User: The target is D-glycero-alpha-D-manno-heptose-1,7-bisphosphate 7-phosphatase from Bartonella.

Target sequence: MNKALFLDRDGVINEDHGYTHRIEDFVFRKGIIELCKAAEDAGYLIIVITNQAGIGRGYYTEEDFHLLTKWMIKQFYENGVIITGVEYCPYHPIHGIGKYKRENFRRKPQPGMILDACKKYDIQAQASIMIGDSPNDIIAAKRAGVNNCCLLLKDKLDCNEYPKGTNVFDYNKLFLVKDYLTKLFNSNKNI

Starting minibinder: MSVLLYAMDDVENSEGISEKMLELLAKHFKKLTSAFSKQEDPEEQEAYRKFKELMEAYEKSKR

Computed backbone of the complex, before any changes:
């Protein structure tokens, strides 16, 4: 069975400007590609797990999302990283329009996207890692059985908003997550 | 969607898969083969078949 680094997109891969769907608005967070390369070199599959309710709200289309995603994947491999797959959820139970207005088990904090990726790519969730910038990312990962969850916090939110056992990092210091993961990878392959 | 589906779309709409991407796919071949071999979706299965063909061709072209 494989192991994965699960990543939220908005706020983890790119700066979160709300409903990012155009290439010109997509700004890579400093250090994310290097972090992914370290994980990939350590044997992790790289999997993106993203709520995309802007589609359900009618702000952009699934085609828009796929064009941006194809461009994003190209930026990763041009810089030495293969993203194995992308899971997204366009539904919203309240704000969705038409066919997109529904409860959907894939929408974080539900674990459906992560569970689907585990089935698709033969991933052991317990050996996998999640990085998110919202408690909902961590809740989804924990519900799917992911043991190592990293949360990027921007400000002093209530510390009780996220699951116990979460590794918490300053949002503006993504390099600390890479440092933590590098130590973890070194522990696992030697001694 | 797997990276294979995105890559095959590029092949259909462009001059082919980049040398950089081929190199990376080959570097991670065992891990990616393990990840893609159990796909149930027909489009993913076809993309996986094409991936295997590409890797065989790439290996033959190496010096």
């Amino acid at each position: 069975m494989n192991k994965a680094l699960f990543l939220d997109r908005d706020g983890v891969i790119n700066e979160d400007h709300g409903y990012t769907h155009r290439i010109e608005d997509f700004v890579f967070r400093k250090g994310i590609i290097e972090l992914c390369k370290a994980a990939e070199d350590a044997g992790y599959l790289i999997i993106v797990i993203t709520n995309q309710a802007g589609i359900g709200r009618g702000y952009y289309t699934e085609e828009d999302f796929h064009l941006l995603t194809k461009w994003m994947i190209k930026q990763f491999y041009e810089n030495g990283v293969i993203i194995t797959g992308v899971e997204y959820c366009p539904y919203h139970p309240i704000h969705g329009i038409g066919k997109y207005k529904r409860e959907n088990f894939r929408r974080k904090p539900q674990p459906g996207m992560i569970l689907d990726a585990c089935k698709k790519y033969d991933i052991q969730a317990q050996a996998s890692i999640m990085i998110g910038d919202s408690p909902n990312d961590i809740i989804a990962a924990k519900r799917a059985g992911v043991n190592n969850c990293c949360l990027l916090l921007k400000d002093k939110l209530d510390c009780n908003e996220y699951p116990k056992g979460t590794n918490v990092f300053d949002y503006n210091k993504l390099f600390l997550v890479k440092d933590y993961l590098t130590k973890l990878f070194n522990s696992n392959k030697n001694i | 969607m797997s990276v294979l589906l995105y890559a095959m779309d590029d092949v259909e709409n462009s001059e082919g898969i980049s040398e950089k991407m081929l190199e990376l796919l080959a570097k991670h071949f065992k891990k990616l083969t393990s990840a893609f071999s159990k796909q149930e979706d027909p489009e993913e299965q076809e993309a996986y078949r094409k991936f295997k063909e590409l890797m065989e061709a790439y290996e033959k072209s190496k010096r």

Model: All structures and outcomes here are computed predictions, and none has been confirmed by experiment.

User: What does the first step, S2N, do to the binder?

Model: Predicted affinity is lower, so the starting design remains the reference. Binder S2, in the opening loop, rests against target Y121 and hydrogen bonds to it through the backbone. Asparagine still touches the ring but loses that bond, which may account for the drop.

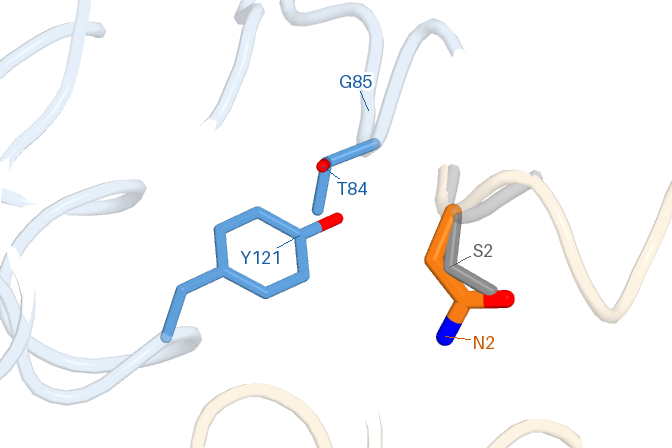
S2N beside target T84, G85 and Y121, with the old side chain gray, the new one orange and target residues blue. Here and below, any dashes link polar atoms that lie close in one sampled model; some don't hold up in repeat predictions, and the text doesn't count them.

User: What about H28N/S34N/K38V?

Model: Computed binding goes down, and the reference stays. In the binder's second helix, position 28 trades a hydrogen bond with target E40 for contact with I82, and position 34 loses its hydrogen bond to target N2. In the following loop, valine cannot keep K38's salt bridge to target D122. Any of these polar losses could contribute.

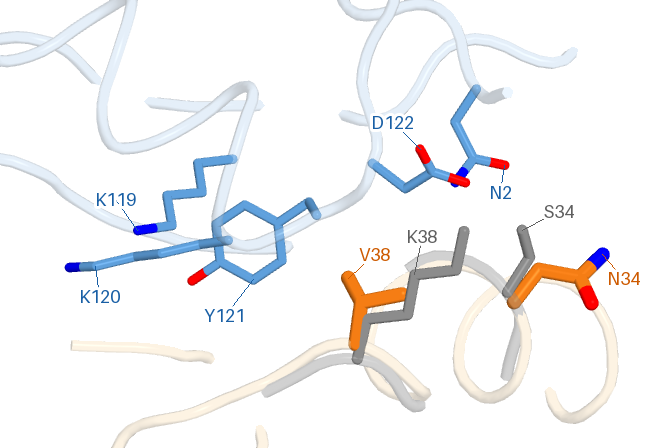
K38V and S34N near target N2, Y121 and D122.

User: How does S2Y/K31F/F36W fare?

Model: It is expected to be a far weaker binder and is set aside. Binder K31, in the second helix, hydrogen bonds to the backbone of target E40 and Y44, which a phenylalanine side chain cannot do. Binder F36 lies against target T84 and Y121, whereas tryptophan finds no stable partner. The binder shifts, placing Y2 against target K70 and I73 and F31 against target N2, and breaking the backbone bonds to target T84 and V86.

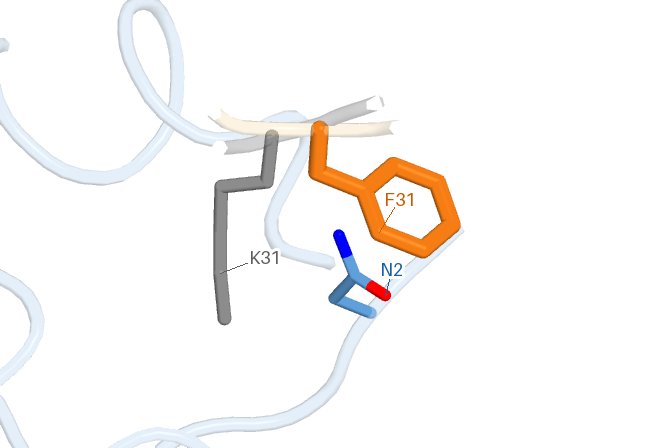
K31F near target N2, with the old binder overlaid on the new pose.

User: And M1N/S18W/S34T?

Model: This is predicted to weaken binding, so it is not kept. Binder position 1 retains its backbone bond to target V86, and the new loop tryptophan reaches target Y77. However, T34 lets go of target N2, and binder K31 loses its bond to the backbone of target E40. The added aromatic contact apparently does not offset the other changes.

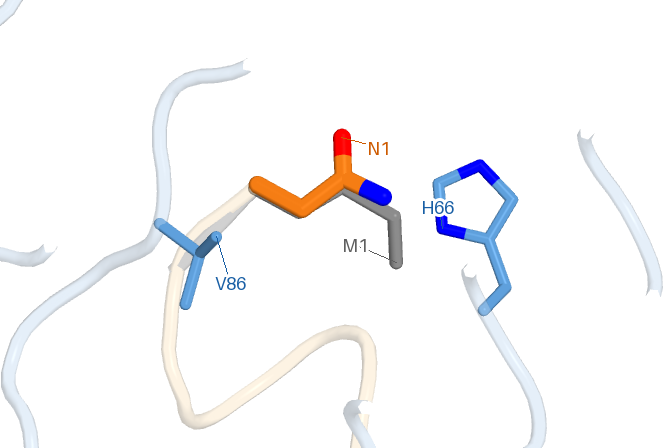
M1N beside target H66 and V86.

User: What happens with H28N alone?

Model: Predicted affinity is about the same, and the reference keeps H28. Asparagine again exchanges the hydrogen bond to target E40 for contact with I82, while binder K31 gains a salt bridge to that glutamate, perhaps compensating. The decline in the second step therefore probably involves S34N, K38V or the combination.

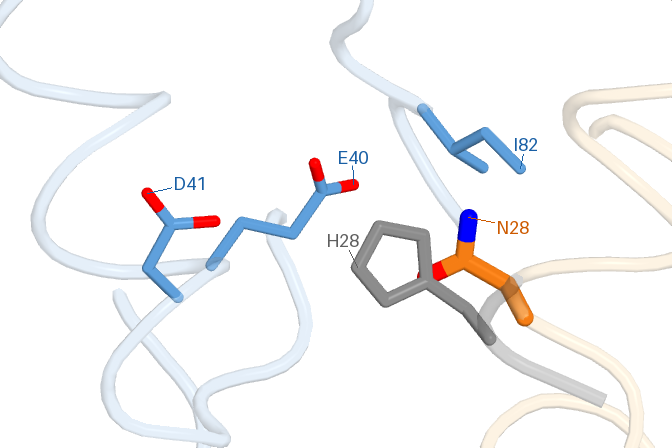
H28N among target E40, D41 and I82.

User: What does F36D do?

Model: Computed binding goes down, so F36 stays. Its ring covers target T84 and Y121, while aspartate makes no lasting contact. A short, charged side chain seems poorly suited to a patch offering a methyl group and an aromatic face.

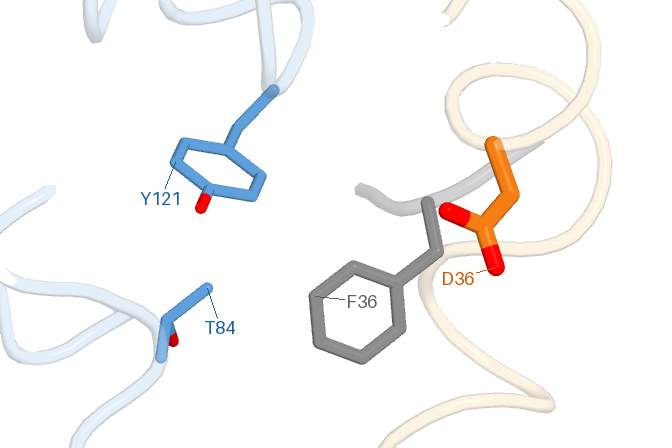
F36D beside target T84 and Y121.

User: How about L24I/S34K/F36L?

Model: Computed binding is essentially unchanged, and so the reference stands. In the binder's second helix, I24 keeps L24's contacts with target G80 and I82 but misses Y77. Binder K34 touches target N2 without the hydrogen bond, and binder L36 holds target Y121 but not T84. Unlike aspartate, leucine may preserve enough nonpolar contact at position 36.

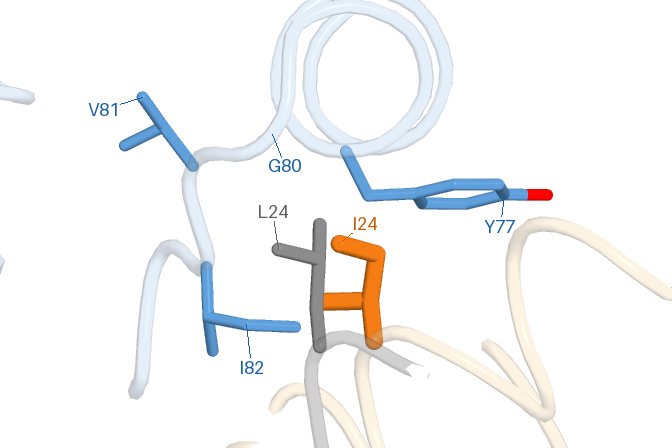
L24I near target Y77, G80, V81 and I82.

User: What is the effect of Y6L?

Model: Predicted affinity is higher, making this the new reference. Binder Y6, in the first helix, hydrogen bonds to target H66 and also touches T69, K70 and I73. Leucine keeps only K70 and I73, but binder M1 now settles against target H66 and T69, and binder V3 against target I82. A smaller nonpolar residue may let its neighbors fit better, outweighing the lost hydrogen bond.

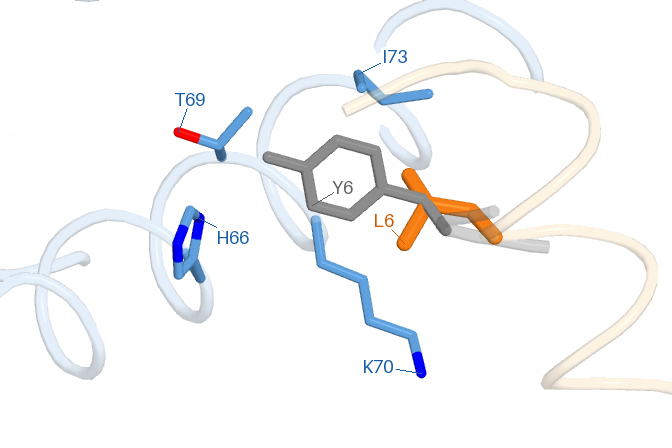
Y6L beside target H66, T69, K70 and I73.

User: Building on that, what does M21L/L24I/E40L give?

Model: Predicted affinity is far lower, and the Y6L reference stands. There, binder M21 and L24 both touch target Y77, and the binder's own E40, in a loop, pairs with target K119. The variant cannot be placed reliably, so its contacts offer no explanation. L24I was tolerated in another combination, which hints that it is not solely responsible.

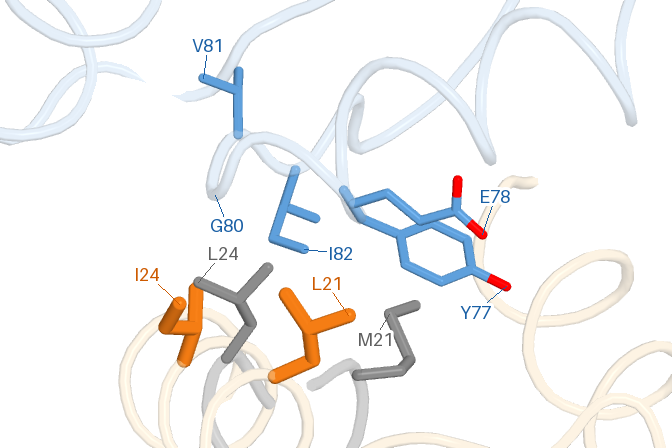
L24I and M21L near target Y77, E78, G80 and I82.

User: And M21A/L25F/Q39V?

Model: These mutations are predicted to strengthen binding, and all enter the reference. In the second helix, binder L25 only grazes target I82, whereas phenylalanine lies against both I82 and Y77. The smaller binder A21 still touches target Y77. In the loop, binder position 39 swaps a hydrogen bond to the backbone of target K120 for packing against Y121. Better nonpolar coverage is a plausible reason, though no mutation can be credited separately.

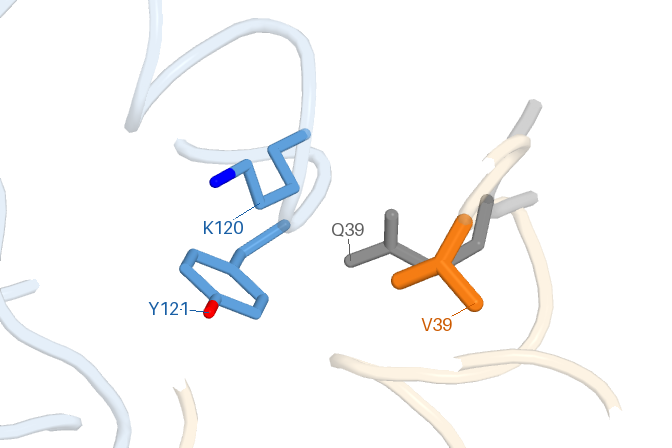
Q39V beside target K120 and Y121.

User: What comes of K27F/F36M/V39R?

Model: Computed binding goes down sharply, so none is carried forward. In the reference, binder K27 in the second helix forms a salt bridge with target D41, while binder F36 and V39 meet target Y121. Removing that charge pair and putting arginine at a packing position could both hurt, but the new arrangement is too uncertain to tell.

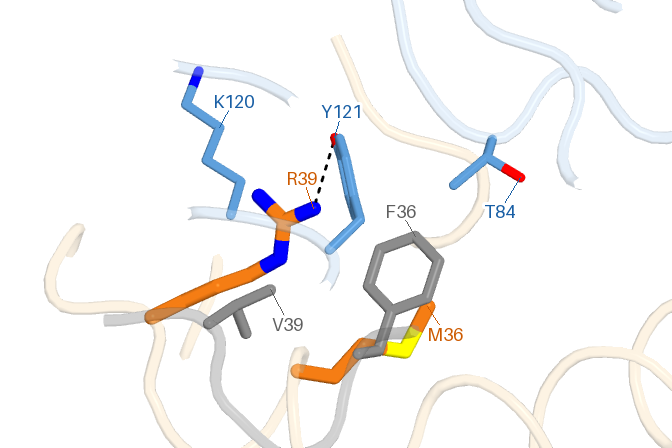
V39R and F36M near target T84, K120 and Y121.

User: What about L6V/D10E/I17L?

Model: This is expected to be a stronger binder and becomes the reference. Binder V6 keeps leucine's contacts with target K70 and I73. Further along the first helix, D10 forms salt bridges with target K70 and K74, while the longer E10 pairs with K74 alone and lies along it. Binder L17 reaches target Y77 from a loop where isoleucine had no regular contact, and binder M1 gains target K70 and I73. The extra packing may help, but the contributions are not separated.

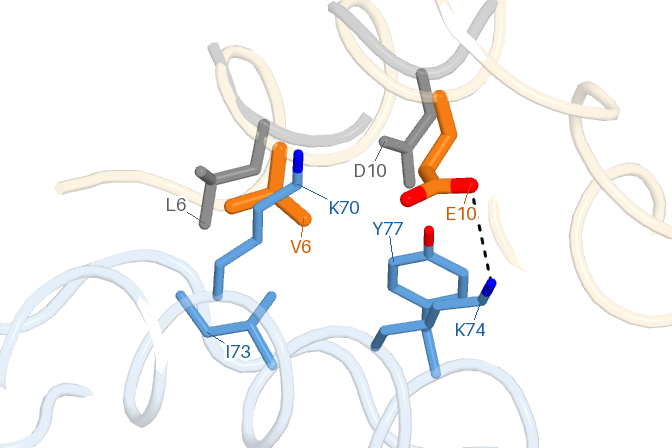
D10E and L6V beside target K70, I73, K74 and Y77.

User: How does F25S/A35W/F36Y compare?

Model: It is predicted to weaken binding greatly, leaving the reference as it is. Serine gives up binder F25's contacts with target Y77 and I82, and binder Y36 no longer holds target T84 and Y121. Binder W35, in the second helix, touches target L45 and Y121 just as alanine does. Lost packing at both patches is a likely cause, and the bulky tryptophan might also displace its neighbor.

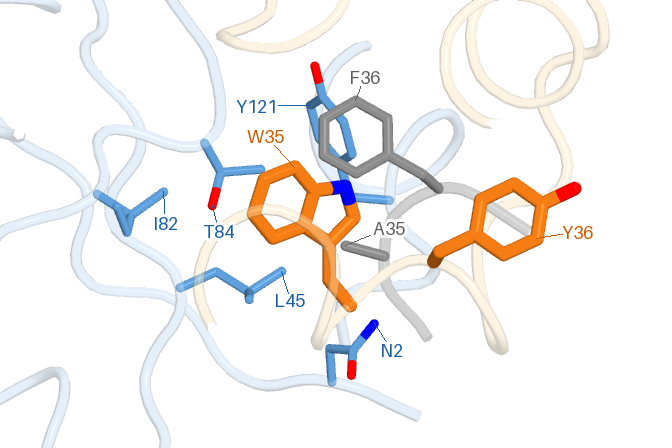
A35W and F36Y near target L45, T84 and Y121.

User: And F25M/S34E/F36L?

Model: Predicted affinity is lower, so these are dropped. Binder M25 keeps target Y77 but loses I82, and binder E34 only brushes target N2, where serine hydrogen bonds. Binder L36 retains target T84 and Y121. Since that leucine was tolerated earlier, positions 25 and 34 are the likelier causes, perhaps through the accompanying loss of polar contacts at binder K27 and K31.

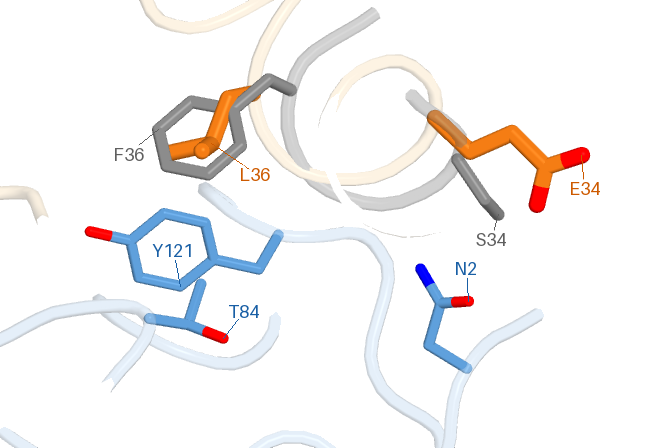
F36L and S34E beside target N2, T84 and Y121.

User: What does L24W/F25R/S34Y do?

Model: The result is expected to be a much weaker binder, and the reference holds. Binder L24 and F25 cover the patch around target Y77 and I82, and binder S34 bonds to target N2. Added bulk and a charge may fit badly there, but no dependable placement of the variant is available to confirm it.

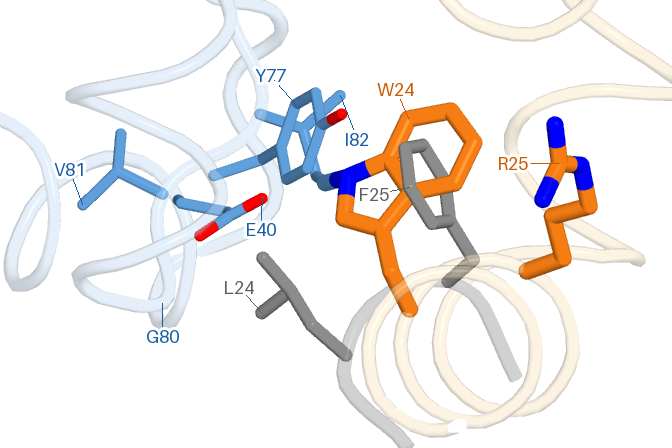
L24W and F25R near target E40, Y77, G80 and I82.

User: What happens with K38D?

Model: Computed binding stays about level, and the reference keeps K38. Aspartate loses the salt bridge to target D122 and makes no persistent contact instead. That even a charge reversal is tolerated suggests this loop pairing contributes little.

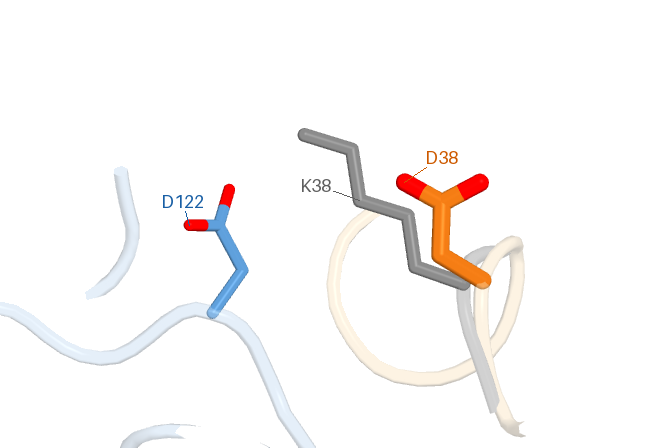
K38D beside target D122.

User: Which design is best overall?

Model: It carries Y6V/D10E/I17L/M21A/L25F/Q39V. Its predicted affinity is far higher than the starting design's, and its interface is modelled with confidence.

Final sequence: MSVLLVAMDEVENSEGLSEKALELFAKHFKKLTSAFSKVEDPEEQEAYRKFKELMEAYEKSKR

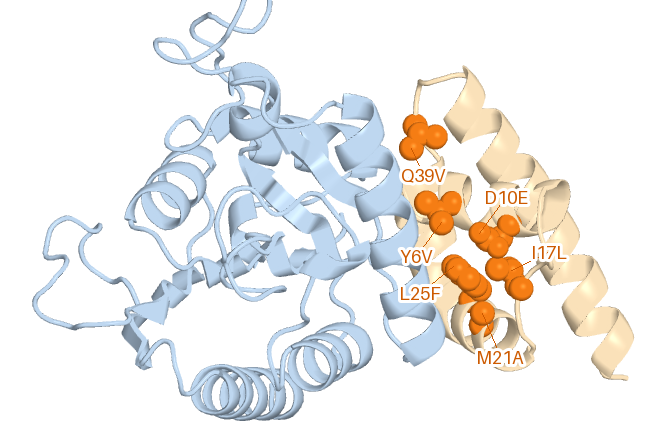
The final complex, with the target pale blue, the binder pale orange and side chains that differ from the start as orange spheres.

User: What does this target want from a binder?

Model: The predictions favor well-fitted nonpolar side chains. Binder M1 and V3 make backbone bonds to target V86 and T84, and position 6 does better against target K70 and I73 with leucine than tyrosine, with valine also fitting. Binder L17, A21, L24 and an aromatic F25 cover target Y77, with L24 and F25 also reaching I82. A small A35, F36 and V39 on the binder surround target Y121, and leucine appears tolerable at 36.

Polar contacts border these patches: binder D9 and E10 meet target K70 and K74, binder K27 meets target D41, binder K31 the backbone of target E40 and Y44, and binder S34 target N2. Their individual worth is untested, while binder H28 and K38 appear replaceable.

The predictions disfavor asparagine at binder position 2 and aspartate at 36. Less certainly, since the mutations come in groups, they argue against polar or charged residues at 25, arginine at 39, and large aromatics at 24, 27, 31 or 35.